The target was a ThiS family protein from Bacillota, possibly a single domain of it: MAKVTVKLFGVMRLDSKISGAQIEIERISDIFNVLNENIKSEAPQEKLLSFNDAVVFVNGERCKKKSFKPSNGDEIWLMSPSSGG

The starting binder was an antibody Fv, numbered sequentially along each chain: VH: EVQLQESGPSLVKPSQTLSLTCSVTGDTDNNDVHSWIRKFPGNKLEYMGYIIPDGITSYHPSLKSRISITRDTSKNQYYLQLNSVTTEDTATYYCARDSLAYWGQGTSVTVSS VL: DIVLTQSPATLSVTPGDSVSLSCRASQSISKYLHWYQQKSHESPRLLIKYADELESGIPSRFSGSGSGTDFTLSINSVETEDFGMYFCQQSKSVPYTFGGGTKLEIK

The site combined target strand residues, including Phe9, Val55, Phe57, Trp77 and Met79, with loops bearing Glu61, Arg62, Lys64, Phe68 and Asp74. VH covered the largely hydrophobic strand surface and reached Arg62, while VL met Glu61 and the loop from Phe68 to Asp74. All structures and effects here were computed, not measured. Each variant was built on and compared with the template, the best design up to that point.

The first variant combined VH Asp29 to Glu and VH Asp32 to Gln, both in CDR-H1, and ranked level with the template. Asp29 had formed a salt bridge with target Arg62, whereas the longer Glu held no lasting contact. Gln32 lay against Arg62, which Asp32 had only grazed, so a gain may have offset a loss.

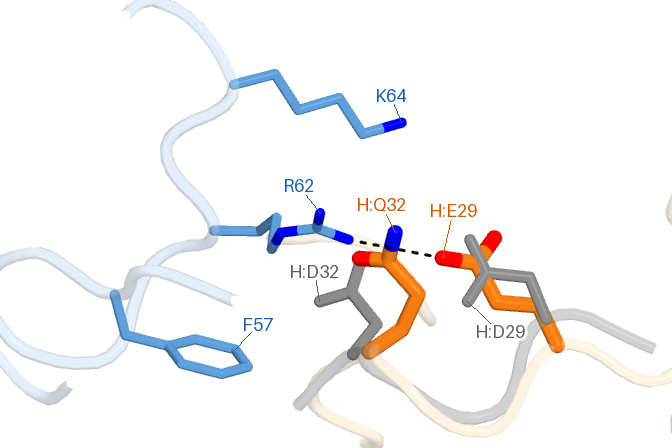
VH Asp32 to Gln and VH Asp29 to Glu near target Phe57, Arg62 and Lys64, with old side chains gray, new ones orange and target residues blue. Only one of the repeated predictions is pictured each time, with dashes for its possible hydrogen bonds; the discussion ignores those that don't recur across predictions.

With VH Asn31 to Leu in CDR-H1 and VL Tyr32 to His in CDR-L1, the modelled interface deteriorated sharply. Asn31 had touched target Val55, Pro81 and Ser82, hydrogen bonding to the Ser82 backbone. Tyr32 had rested against target Phe68 and hydrogen bonded to Asp74 and the Ser71 backbone. The variant could not be placed reliably, and the pairing left the responsible mutation unclear.

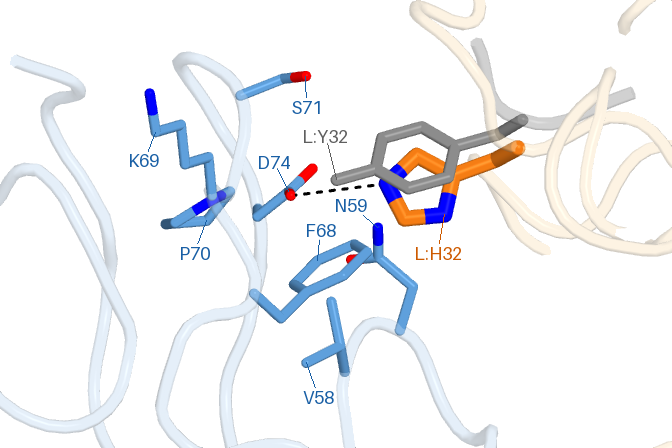
VL Tyr32 to His near target Phe68, Ser71 and Asp74.

VH Val33 to Met in CDR-H1, together with VH Ile56 to Trp in CDR-H2, made no appreciable difference. Position 33 exchanged contact with target Phe57 for Glu61, while Trp56 met target Phe9 as Ile had. VL Tyr32 and VL Tyr50 lost their hydrogen bonds to target Ser71 and Glu61, respectively. The extra bulk fitted but brought no net benefit.

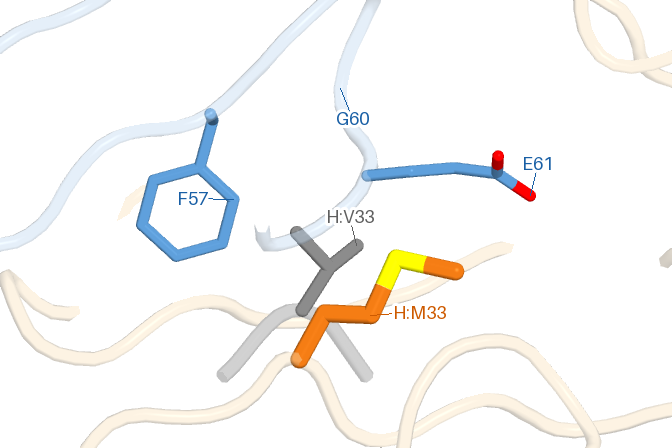
VH Val33 to Met near target Phe57, Gly60 and Glu61.

VL Lys92 to His, in CDR-L3, left the ranking much as it was. Lys had made a salt bridge with target Asp74 and a hydrogen bond to the Asn72 backbone, while His only brushed Asn59. Contacts also shifted elsewhere, with VH Val33 reaching target Arg62 and VH Ile56 leaving Phe9. The salt bridge appeared dispensable in this setting.

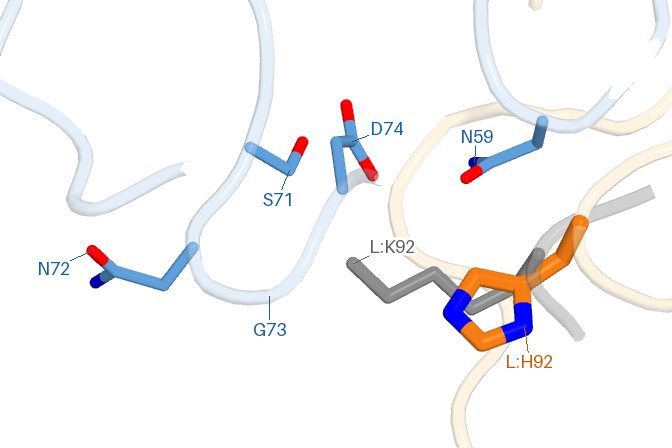
VL Lys92 to His near target Asn59, Asn72 and Asp74.

The variant carrying VH Asp32 to Met ranked far worse. Asp had made only glancing contact with target Phe57 and Arg62, so its contacts did not explain why no dependable complex emerged. Since Gln had been tolerated, this position beside a basic patch may have needed a polar side chain, though not necessarily a charged one.

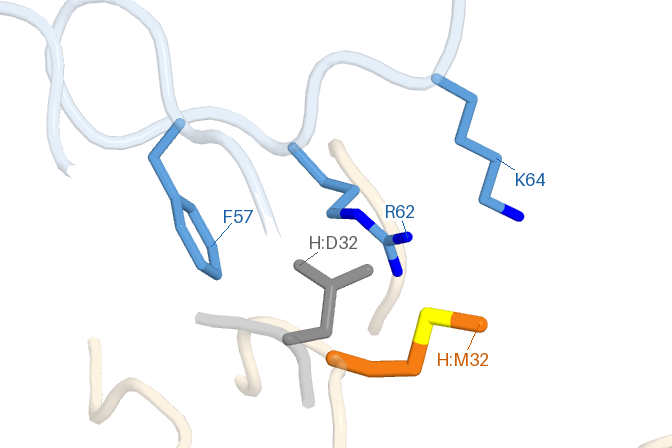
VH Asp32 to Met near target Phe57, Arg62 and Lys64.

Pairing VH Asn31 to Tyr with VL Ser91 to Gly, in CDR-L3, gave a comparable ranking. Tyr31 kept the contacts with target Val55, Pro81 and Ser82, and a hydrogen bond from its backbone to Arg62 replaced the one to Ser82. Gly91 lacked the hydroxyl that had bonded to target Glu61, and VL Tyr50 also released that residue. Glu61 could apparently spare some partners.

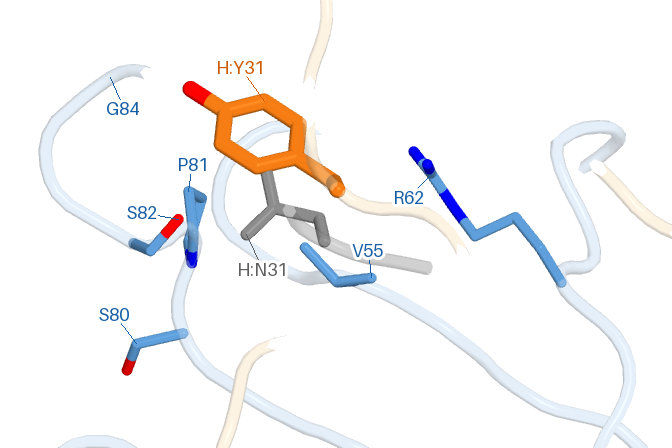
VH Asn31 to Tyr near target Val55, Arg62, Pro81 and Ser82.

VL Tyr32 to Glu underperformed severely in silico, and its position on the target was uncertain. The mutation removed the ring lying against target Phe68 and put a carboxylate where a hydroxyl had bonded to Asp74. Lost packing and charge repulsion were both plausible causes.

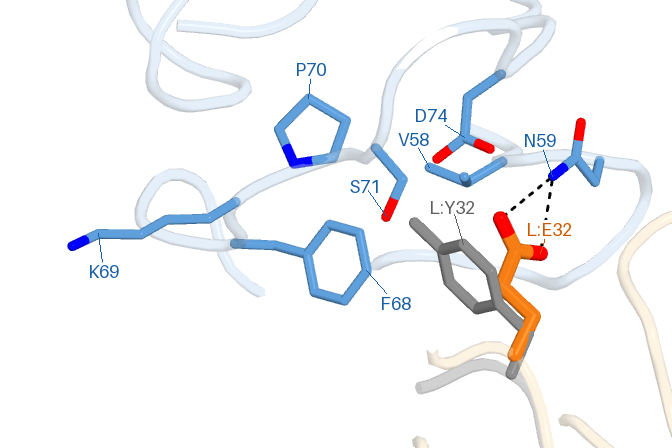
VL Tyr32 to Glu near target Phe68, Ser71 and Asp74.

VH Val33 to Ala outperformed the template in silico and replaced it. Val had pressed against target Phe57, whereas Ala only skimmed Phe57 and Gly60, and VL Tyr50 lost its hydrogen bond to Glu61. Those changes did not explain a gain, but VH Asp32 now formed salt bridges with target Arg62 and Lys64. Removing the branched side chain may have let CDR-H1 settle differently, something the long Met had apparently not achieved to any benefit.

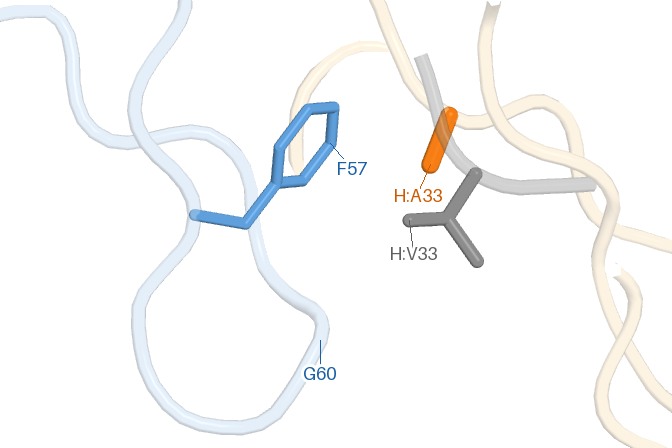
VH Val33 to Ala near target Phe57 and Gly60.

On the Ala33 template, VH Asp32 to Glu with VL Tyr32 to Leu ranked much worse and yielded no trustworthy complex. Glu kept the charge behind the Asp32 salt bridges but lengthened the side chain. Leu could not reproduce the hydrogen bond to target Asp74 made by Tyr32, which here also contacted Val58 and Phe68. Either mutation could have contributed.

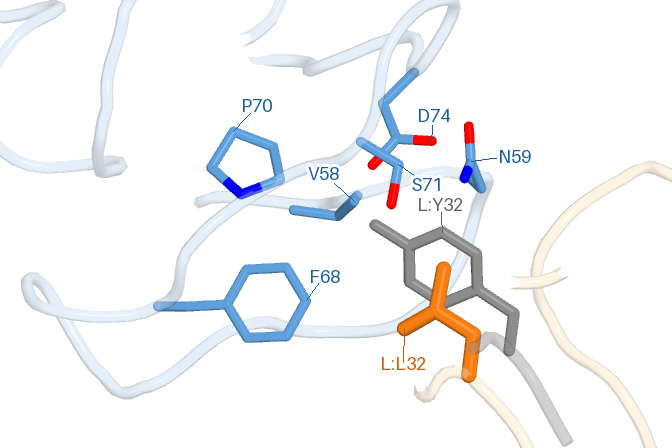
VL Tyr32 to Leu near target Val58, Phe68 and Asp74.

The ranking held steady after VH Asp54 to Tyr in CDR-H2. Asp had scarcely reached target Phe9 and Met79, while Tyr lay against Met79 and hydrogen bonded to the Ser80 backbone. Elsewhere, VH Asp98 lost its salt bridge with target Lys64, and VH Arg97 approached that like charge, possibly cancelling the local gain.

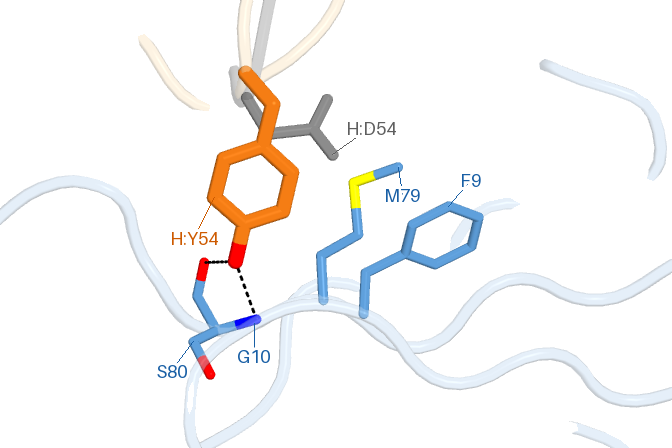
VH Asp54 to Tyr near target Phe9, Met79 and Ser80.

VH Tyr50 to Asp in CDR-H2 and VH Asp98 to Leu in CDR-H3 together performed on a par with the template. Tyr50 had lightly touched target Gly60 and Trp77, and Asp retained only the faint Gly60 contact. Leu98 gave up the salt bridge with target Lys64 and merely grazed Glu61. Neither original side chain seemed essential.

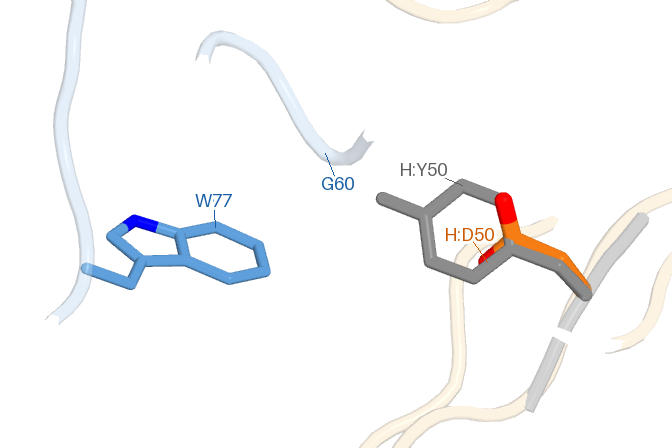
VH Tyr50 to Asp near target Gly60 and Trp77.

The modelled interface deteriorated greatly with VL Tyr32 to Leu and VL Ser91 to Ala, and no reliable placement was found. The pair removed the hydroxyls that had bonded to target Asp74 and Glu61. Gly91 had been tolerated earlier and both Leu32 variants had fared badly, which cast suspicion on Leu32, although it was never tested alone.

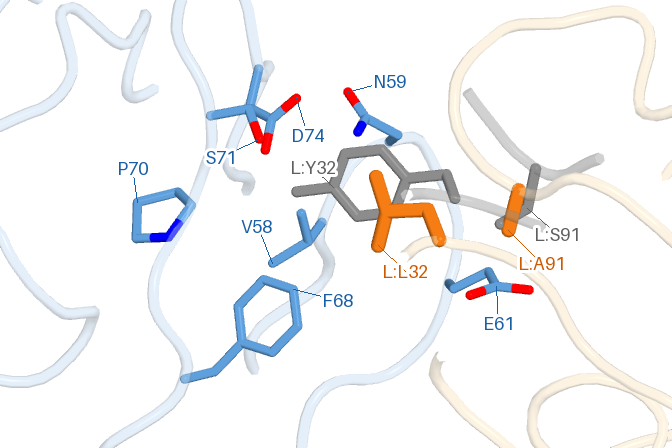
VL Tyr32 to Leu and VL Ser91 to Ala near target Glu61, Phe68 and Asp74.

VL Lys92 to Gly ranked worse. The interactions with target Asn72 and Asp74 disappeared, leaving a faint touch on Asn59. His had lost the same interactions without penalty, so that loss was an incomplete explanation. Glycine may have loosened CDR-L3, or the Ala33 template may have relied more on Lys.

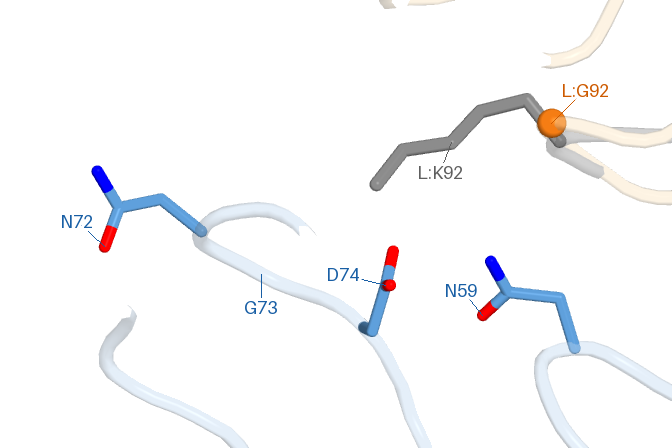
VL Lys92 to Gly near target Asn59, Asn72 and Asp74.

Made alone, VL Tyr32 to His underperformed by a wide margin. His still hydrogen bonded to target Asp74 but no longer reached Val58 or Phe68. New hydrogen bonds from VL Tyr50 to target Glu61 and from the VL Lys92 backbone to Asn59 did not compensate. Together with the Glu and Leu variants, this suggested that the large aromatic ring mattered as well as its polar tip.

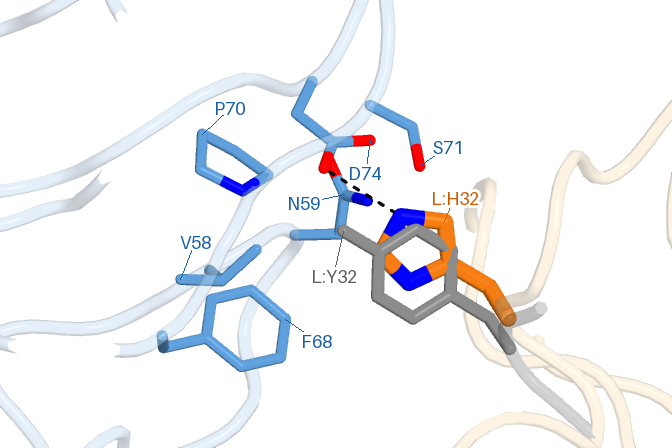
VL Tyr32 to His near target Val58, Phe68 and Asp74.

With VH Tyr50 to Phe and VL Ser30 to Ala, in CDR-L1, the modelled interface improved, and this variant became the template. Phe sat firmly against target Gly60 and Trp77, which Tyr had only brushed, while Ala30 stayed as marginal to Ser71 as Ser had been. VL Tyr50 gained a hydrogen bond to target Glu61 and VL Lys92 one to Asn59, though VH Asn31 lost its bond to Arg62. Shedding the hydroxyl may have let the ring approach Trp77, but neither mutation was isolated.

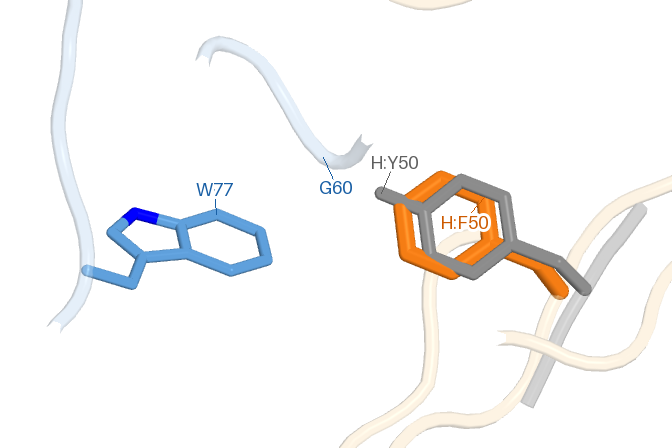
VH Tyr50 to Phe near target Gly60 and Trp77.

VH Asp54 to Tyr, now combined with VL Lys31 to Met in CDR-L1, produced no clear change. Tyr54 turned slight contacts into packing against target Met79 and Ser82, again bonding to the Ser80 backbone. Met31 reached target Phe68, where Lys had no persistent partner. Added contact at these edges did not raise predicted affinity.

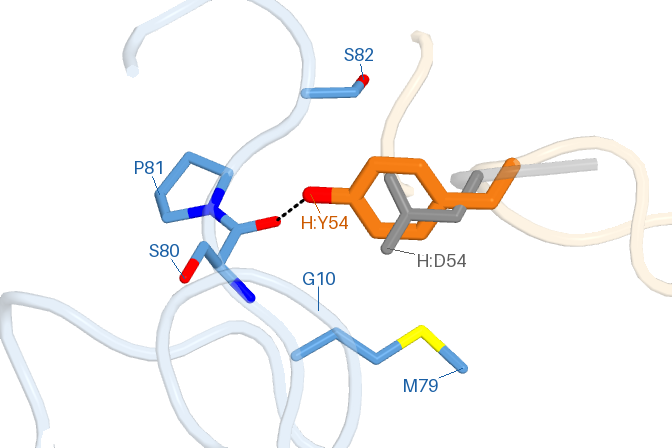
VH Asp54 to Tyr near target Met79, Ser80 and Ser82.

VH Ser58 to Val in CDR-H2, with VL Tyr96 to Lys in CDR-L3, ranked alongside the template. Val58 added contact with target Trp77, where Ser had none. Tyr96 had hydrogen bonded to the backbone of target Asn59 and Glu61, whereas Lys bonded to the Gly60 backbone and formed a salt bridge with Glu61. VL Tyr50 and VL Ser91 released Glu61 as VH Ser99 engaged it, suggesting an even exchange of partners.

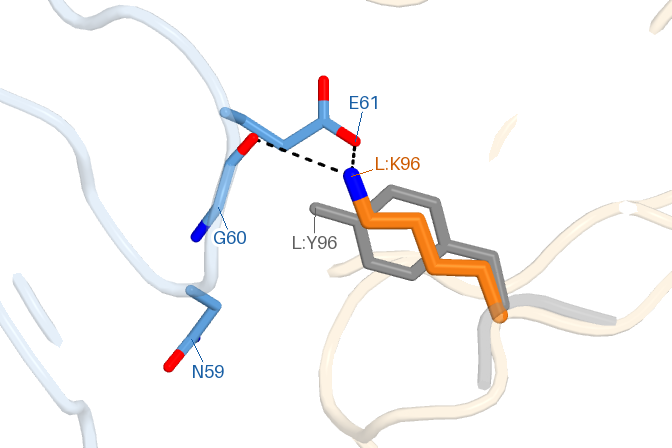
VL Tyr96 to Lys near target Asn59, Gly60 and Glu61.

The best design carried VH Val33 to Ala, VH Tyr50 to Phe and VL Ser30 to Ala. It ranked far better than the start, with a moderately confident predicted interface: VH: EVQLQESGPSLVKPSQTLSLTCSVTGDTDNNDAHSWIRKFPGNKLEYMGFIIPDGITSYHPSLKSRISITRDTSKNQYYLQLNSVTTEDTATYYCARDSLAYWGQGTSVTVSS VL: DIVLTQSPATLSVTPGDSVSLSCRASQSIAKYLHWYQQKSHESPRLLIKYADELESGIPSRFSGSGSGTDFTLSINSVETEDFGMYFCQQSKSVPYTFGGGTKLEIK

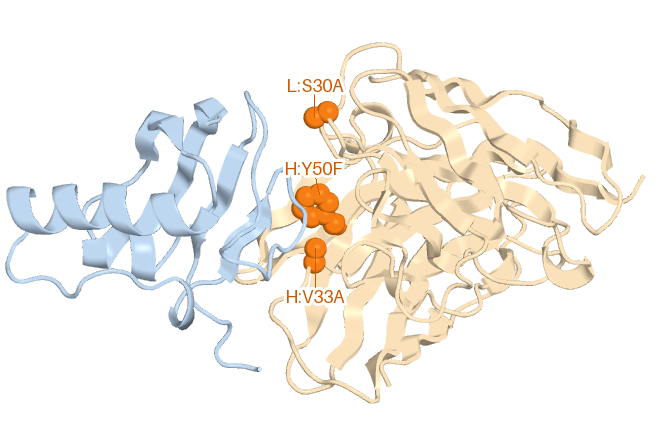
The final complex, with the target pale blue, the binder pale orange and side chains that differ from the start as orange spheres.

Overall, the predictions favored Tyr at VL 32, spanning target Val58, Phe68 and Asp74, and a polar residue at VH 32, where Asp paired with target Arg62 and Lys64. They preferred a small Ala at VH 33 and, in combination with VL Ala30, Phe at VH 50 against target Trp77. Hydrophobic VH Ile52, Pro53 and Ile56 covered the target's strands, while VL Tyr50, Ser91 and Tyr96 supplied hydrogen bonds around target Glu61, with some freedom to exchange partners. The changes to avoid were smaller or acidic residues at VL 32, Met at VH 32, and Gly in place of VL Lys92. Extra contacts at the rim brought no predicted gain.